Nanobody substitutions at a helical surface of Halorhodospira Hpt

The surface covered by this nanobody (VHH) lies on the helices of an Hpt protein from Halorhodospira, where nonpolar side chains sit among charged and polar ones. The sequence shown may be a single domain of that protein. All structures and binding effects here are computed, and only experiments could confirm them.

Target sequence: MSDRPVIDLEELLDNIGRDEQLADMLLERIQQDLPVRLATLRDALDRGDPEAAHQVSHPIKGALASVRAVEARECARNLDDAARTGDLATARACLPGLEQAAERLEAAIKARRARTS

Starting nanobody: QVQLVESGGGMVQPGGSLRLSCAASGFTFSNYIMAWVRRAPGKGPEWVSTIFGRGGSTYYADSVKGRFTISRDNAKNTLYLQMNSLKPEDTALYYCAREGLNQGWNLFPKFAYWGQGTQVTVSS

Computed backbone of the complex, before any changes:
């Protein structure tokens, strides 16, 4: 179960005309922006504000889907579903898994950039 | 109000160099992806280069890779384009561009703000 790729790179490339520089630009956008957005999400959950959490988690889910970040998207989807329905306890329980998946995603992006530089 | 003012264009012979500058004001410069875009006579806009805010990763069109270098000085709110080994096909009006607002986190940046452009002419 845990041997799925962190990024389904072939699917990402197929969906953008196999433009490798564009793929790298999209992944750079994730690497730059995701940590700040996760911090905002944590703050909303810490405050007990599921609507604010949903407003942050929904774009995170969409962006992770766009770059085919398989595990991180699923974690974001689960958190977003809970936040959307006001289920704060479930949303908070999802956050550590999403953060761990985001760390693996960042490592994968860094590894790819090192190989293609 | 967002303002972008390009400078440093001019006439140069093939093989020459120019350095373009773009003075930015009205926004927190370091937070935004910036780009150079050019328009040759009778053609539509052509993306040249992009630079990310913090960390400064850079990307280039194939036609300029190895010859052009984009850079930024976030302390001076200035974007640069160093153009070396210029060719007649580099003749164009060069625009500094900034990413538009991204409230819904669209990974495909759209450049909503543009300067007036600075002309680069490469001819023998």
């Amino acid at each position: 179960m845990s041997d799925r790729p962190v990024i389904d790179l072939e699917e990402l490339l197929d969906n953008i005309g196999r433009d490798e520089q564009l793929a790298d630009m999209l992944l750079e956008r994730i690497q730059q922006d995701l940590p700040v957005r996760l911090a905002t999400l944590r703050d909303a959950l810490d405050r007990g504000d599921p609507e604010a959490a949903h407003q942050v988690s929904h774009p995170i889910k969409g962006a992770l889907a766009s770059v085919r970040a398989v595990e991180a998207r699923e974690c974001a989807r689960n958190l977003d579903d809970a936040a959307r329905t006001g289920d704060l306890a479930t949303a908070r329980a999802c956050l550590p898994g999403l953060e761990q998946a985001a760390e693996r995603l960042e490592a994968a992006i860094k590894a790819r950039r090192a190989r293609t530089s | 109000q967002v303002q972008l003012v390009e400078s440093g264009g001019g006439m140069v012979q093939p093989g020459g160099s120019l350095r373009l500058s773009c003075a930015a004001s009205g926004f927190t410069f370091s937070n935004y992806i910036m780009a150079w875009v050019r328009r040759a006579p009778g053609k539509g806009p052509e993306w040249v280069s992009t630079i990310f805010g913090r960390g400064g990763s850079t990307y280039y069109a194939d036609s300029v890779k190895g010859r052009f270098t984009i850079s930024r000085d976030n302390a001076k709110n200035t974007l640069y384009l160093q153009m070396n080994s210029l060719k007649p096909e580099d003749t164009a009006l060069y625009y500094c561009a900034r990413e538009g607002l991204n409230q819904g986190w669209n990974l495909f940046p759209k450049f909503a703000y543009w300067g007036q452009g600075t002309q680069v002419t490469v001819s023998s």

Residues are numbered sequentially along each chain, without an antibody numbering scheme. Every substitution is in the binder, and each design is built from the running best and compared with it. Initially that is the starting nanobody, which cannot be placed reliably on the target.

1. What does p.Ser57Asn do in CDR2? Prediction: It is about neutral, and the starting nanobody remains the running best. Asn57 is modelled hydrogen bonding to target Glu28 and resting against target Glu28 and Arg113. Without a reliable starting pose, there is no telling whether this adds anything to what serine does.

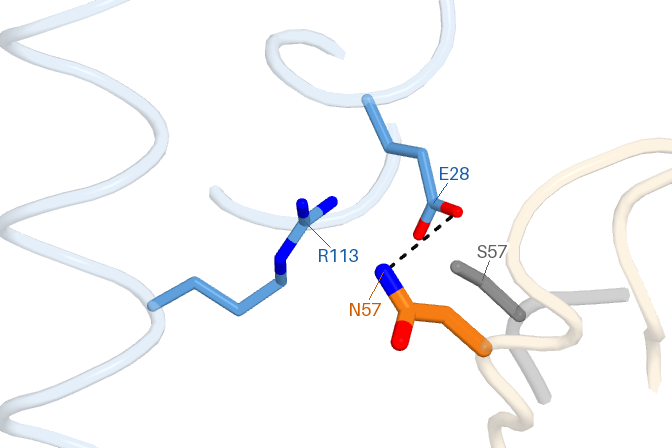
The p.Ser57Asn site with target Glu28 and Arg113, showing the old side chain in gray, the new one in orange and target residues in blue. Each close-up shows one of several predicted models, with close polar atoms joined by dashes; some don't hold up in repeat predictions, and the text doesn't count them.

2. How does p.Trp105Phe in CDR3 fare? Prediction: The substitution is predicted to be strongly beneficial and is carried forward. Where the tryptophan version has no dependable placement, Phe105 settles among target Ile30, Asp33, Leu34, Arg37, Pro59, Ile60 and Ala63. This largely nonpolar patch probably accommodates a compact phenyl ring more easily than the larger indole.

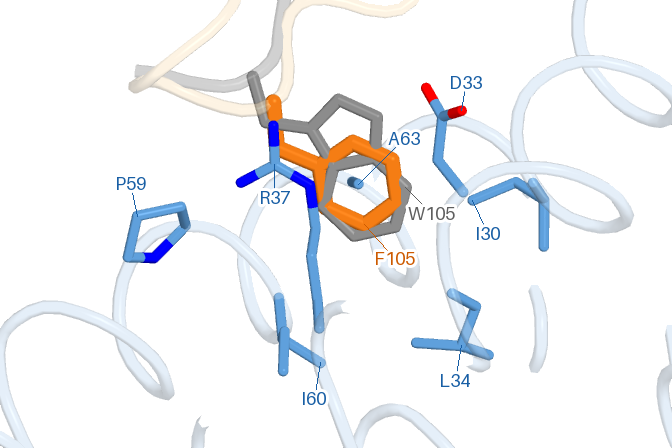
The p.Trp105Phe site with target Ile30, Asp33, Leu34, Arg37, Pro59, Ile60 and Ala63.

3. What follows from p.Gln103Pro in CDR3? Prediction: A beneficial effect is expected, making this the running best. Both glutamine and proline hydrogen bond to target Arg37 through the backbone, so the contacts do not explain the gain. Proline restricts backbone rotation and may hold the loop in a suitable shape.

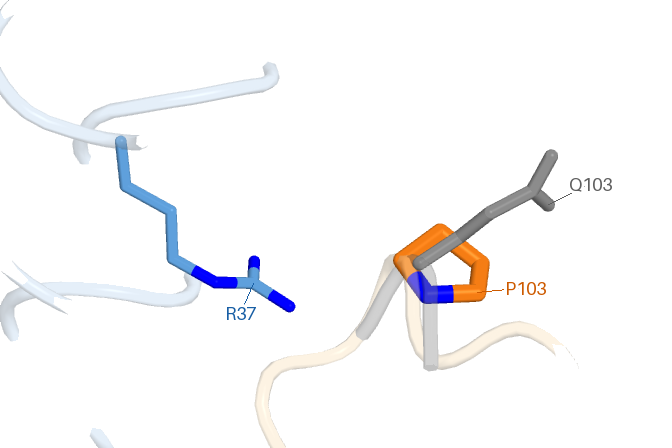
The p.Gln103Pro substitution beside target Arg37.

4. What is the effect of p.Phe108Lys in CDR3? Prediction: It is strongly deleterious, so Phe108 stays. The phenyl ring lies against target Leu22 and Leu26, whereas the lysine design has no reliable pose. In this sequence, trading a nonpolar ring for a flexible, charged chain may remove support that the loop needs.

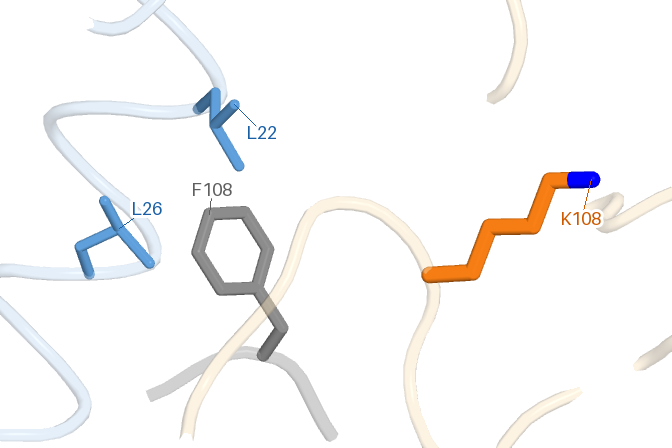
The p.Phe108Lys variant laid onto the earlier design's pose, with target Leu22 and Leu26.

5. How does CDR2 respond to p.Gly53Pro? Prediction: The change is strongly deleterious and is set aside. Gly53 only grazes target Gln32, while proline packs against it, and binder Ser57 gains a backbone hydrogen bond to target Glu28. However, binder Ile33 loses its contact with target Arg29, as does binder Phe52 with target Met25. The stiffer loop may shift its neighbours at a net cost.

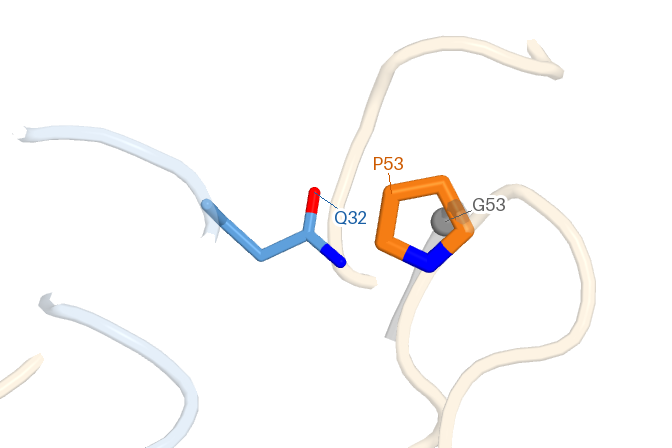
The p.Gly53Pro substitution beside target Gln32.

6. What happens with p.Asn106Ile in CDR3? Prediction: A strongly deleterious effect leaves the running best unchanged. Asn106 makes only marginal contact with target Arg29, yet the isoleucine design cannot be positioned with confidence. So little contact hardly explains the loss. The loop may need a backbone shape that is easier for asparagine than for a beta-branched residue.

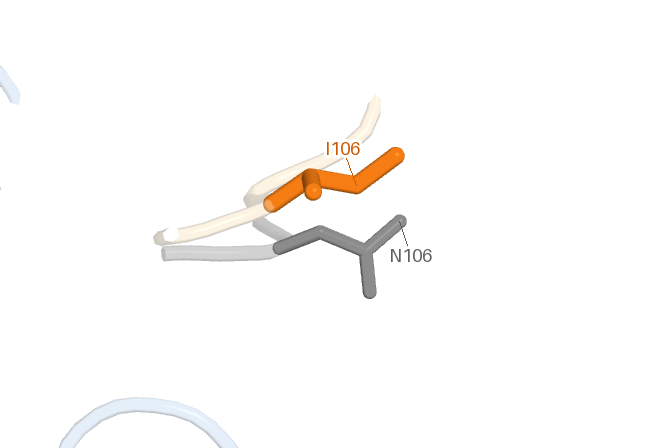
The p.Asn106Ile site, with no target residue close enough to be drawn.

7. What does p.Gly53Pro/p.Phe108Lys/p.Ala112Pro do across CDR2 and CDR3? Prediction: The combination is predicted to be beneficial, and all three substitutions are carried forward. Pro53, like the glycine, just brushes target Gln32. Lys108 keeps the contact with target Leu22 but gives up Leu26, and position 112 has no steady target contact before or after. Binder Ser57 gains a backbone hydrogen bond to target Glu28 and binder Pro109 now meets target Met25, while binder Ile33 leaves target Arg29. Two of these substitutions are strongly deleterious alone, so their effects evidently depend on context. Pro112 may reshape the base of CDR3, but it is never tested alone and cannot take the credit.

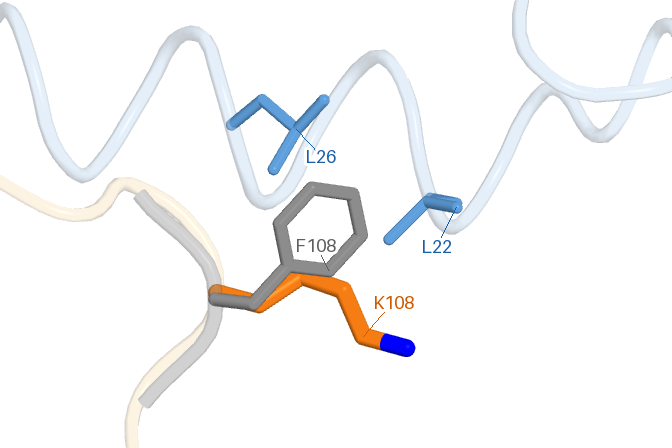
The p.Phe108Lys substitution within this design, with target Leu22 and Leu26.

8. How does p.Lys108Trp in CDR3 compare? Prediction: It is deleterious, and Lys108 is retained. Tryptophan reaches both target Leu22 and Leu26, where lysine reaches only Leu22, so contacts alone do not account for the result. The bulky ring may fit poorly with the loop as it is now arranged.

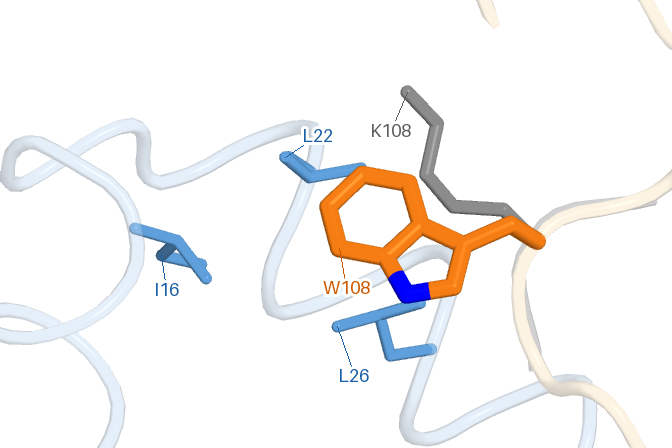
The p.Lys108Trp site with target Ile16, Leu22 and Leu26.

9. What comes of p.Phe52Tyr/p.Ser57Glu/p.Lys108Phe in CDR2 and CDR3? Prediction: Together they are strongly deleterious, and none is kept. In the running best, Phe52 lies across target Met25, Glu28, Arg29 and Gln32, Ser57 hydrogen bonds to target Glu28 and Arg113, and Lys108 touches target Leu22. The new design yields no trustworthy pose. Glu57 could repel target Glu28, and the tyrosine hydroxyl could crowd the helix, but the individual effects cannot be separated.

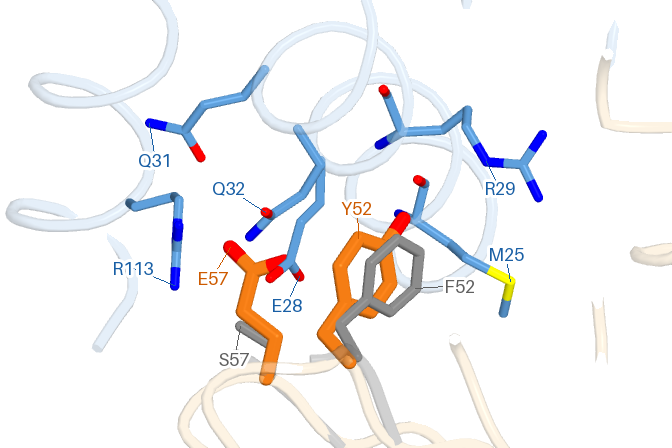
The p.Phe52Tyr/p.Ser57Glu substitutions laid onto the earlier design's pose, with target Met25, Glu28, Arg29, Gln31, Gln32 and Arg113.

10. What does p.Ser57Leu do in CDR2? Prediction: Leucine is predicted to be strongly deleterious, so serine stays. Leu57 still touches target Glu28 and Arg113 but makes none of serine's hydrogen bonds to them. Binder Tyr59 also loses its hydrogen bonds to target Glu28 and the backbone of target Asp24. This charged spot seems to prefer a polar partner, which fits the neutral result for asparagine in the starting sequence.

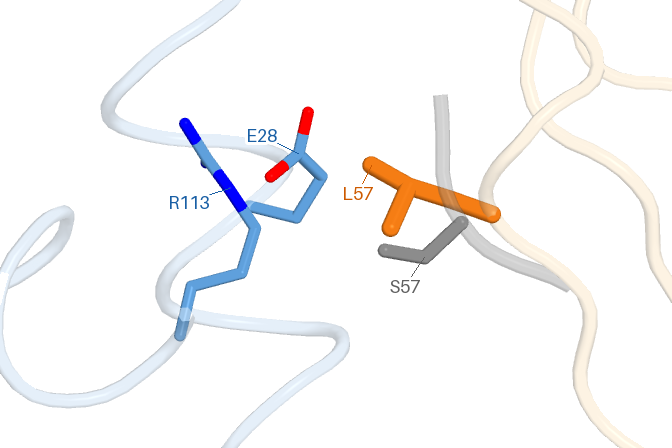
The p.Ser57Leu site with target Glu28 and Arg113.

11. How does p.Phe52Ile/p.Gly56Lys/p.Phe105Arg fare in CDR2 and CDR3? Prediction: This set is strongly deleterious and is dropped. Both phenylalanines have broad contacts in the running best, with Phe52 over target Met25 and its neighbours and Phe105 in the patch around target Ile30 and Ile60. Gly56 only skims target Glu28. After the substitutions, the binder's placement is uncertain. Putting arginine in a nonpolar site flanked by target Arg29 and Arg37 is a plausible cause, although either of the other changes could contribute.

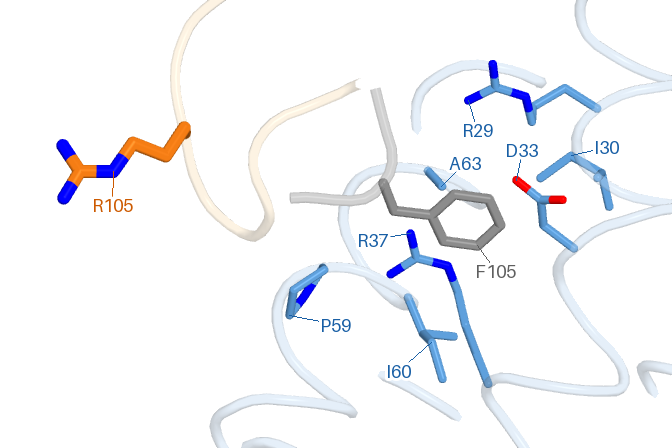
The p.Phe105Arg substitution laid onto the earlier design's pose, with target Arg29, Ile30, Asp33, Arg37, Pro59, Ile60 and Ala63.

12. What is the effect of p.Pro103Asp in CDR3? Prediction: The outcome is deleterious, and Pro103 remains. Aspartate preserves the backbone hydrogen bond to target Arg37 but forms no salt bridge, despite its opposite charge. Glutamine, proline and aspartate can all make the same bond, which suggests that proline's advantage lies in loop shape.

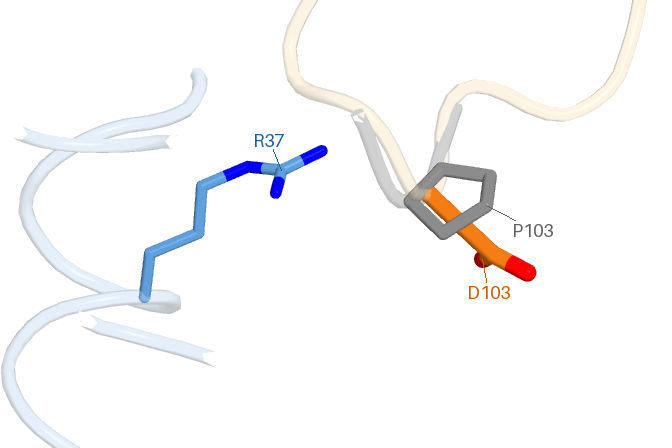
The p.Pro103Asp substitution beside target Arg37.

13. What happens with p.Pro53Gly/p.Phe105Trp/p.Lys108Phe in CDR2 and CDR3? Prediction: Restoring these starting residues is strongly deleterious, and the running best stands. Trp105 occupies much the same patch as phenylalanine, adding a hydrogen bond to target Asp33 but no longer touching target Arg29. Phe108 regains target Leu26, while Gly53 loses the faint contact with target Gln32. Binder Leu107 exchanges packing against target Leu26 for a backbone hydrogen bond to target Arg29, and binder Ser57 loses its backbone bond to target Glu28. The result agrees with the preference for phenylalanine in design 2, though it does not isolate that position.

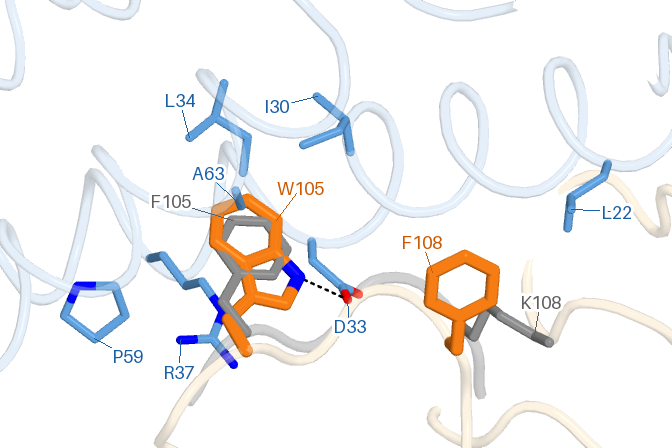
The p.Phe105Trp/p.Lys108Phe substitutions with target Leu22, Ile30, Asp33, Leu34, Arg37, Pro59 and Ala63.

14. What follows from p.Pro53Gly/p.Glu99Asp/p.Pro103Asp in CDR2 and CDR3? Prediction: The trio is predicted to be strongly deleterious and is not adopted. Asp99 keeps glutamate's salt bridge to target Arg29, but Asp103 lacks the backbone bond to target Arg37, and Gly53 has no steady target contact. Binder Ser57 loses its backbone bond to target Glu28, and binder Tyr59 its bond to the backbone of target Asp24. Target Met25 gains binder Thr50 as a neighbour but loses binder Pro109. These scattered losses suggest that both loops shift, with no single substitution clearly responsible.

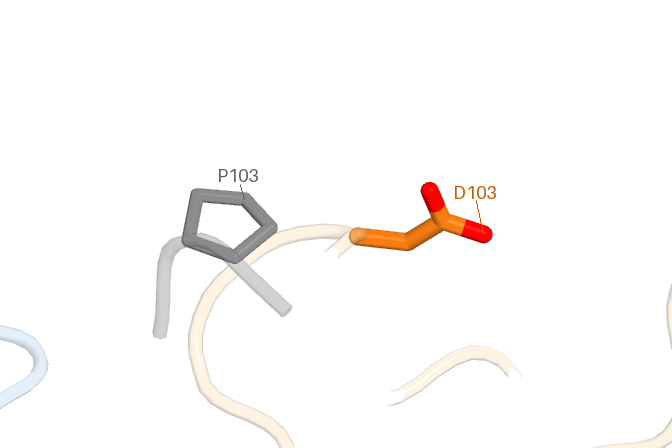
The p.Pro103Asp site with the old binder laid onto the new pose and no target residue close enough to be drawn.

15. How does p.Asn102Leu in CDR3 compare? Prediction: It is strongly deleterious, so Asn102 is kept. Asparagine hydrogen bonds to target Arg37 through its backbone, and the leucine design has no dependable pose. Leucine offers the same backbone groups, so the polar side chain may matter indirectly by organizing the loop.

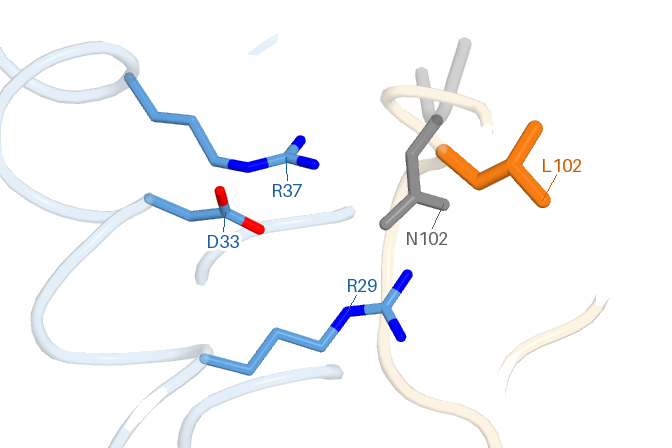
The p.Asn102Leu site with target Arg29, Asp33 and Arg37.

The best design overall is design 7, which carries p.Gly53Pro/p.Gln103Pro/p.Trp105Phe/p.Phe108Lys/p.Ala112Pro relative to the start. This set is predicted to be strongly beneficial, and the interface is modelled with confidence.

Final nanobody: QVQLVESGGGMVQPGGSLRLSCAASGFTFSNYIMAWVRRAPGKGPEWVSTIFPRGGSTYYADSVKGRFTISRDNAKNTLYLQMNSLKPEDTALYYCAREGLNPGFNLKPKFPYWGQGTQVTVSS

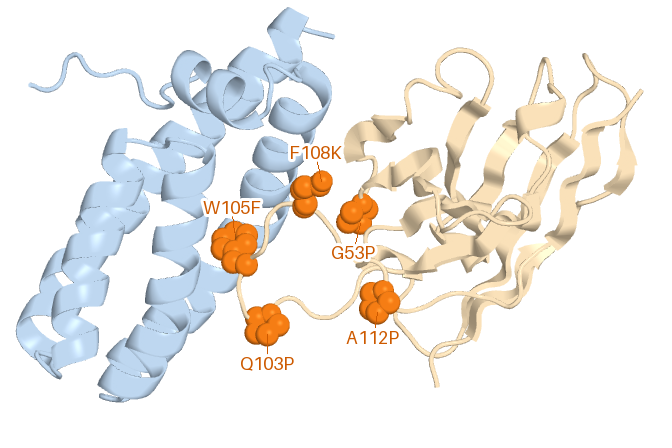
The whole final complex, with the target in pale blue, the binder in pale orange and side chains that differ from the start as orange spheres.

Against this target, the predictions favor a compact aromatic residue at binder position 105, with phenylalanine preferred to tryptophan in the patch formed by target Ile30, Leu34, Pro59, Ile60 and Ala63. Binder Leu107 extends that nonpolar contact to target Leu26. Around them, the favored CDR3 keeps Asn102 and Pro103, whose backbones bond to target Arg37, along with Glu99 and Asn106, which engage target Arg29 through a salt bridge and a backbone bond respectively.

On the CDR2 side, the predictions favor a small polar residue at binder position 57, facing target Glu28 and Arg113. The best design also surrounds target Met25 with binder Trp47, Phe52, Tyr59 and Pro109, while binder Tyr59 hydrogen bonds to target Asp24 and Glu28, and the backbone of binder Tyr60 to target Gln21.

Binder Pro53, Lys108 and Pro112 are favored as a group, whereas introducing either of the first two alone is disfavored. The predictions also argue against leucine at binder positions 57 and 102, aspartate at 103, isoleucine at 106 and tryptophan at 108, even though that last residue touches more of the target.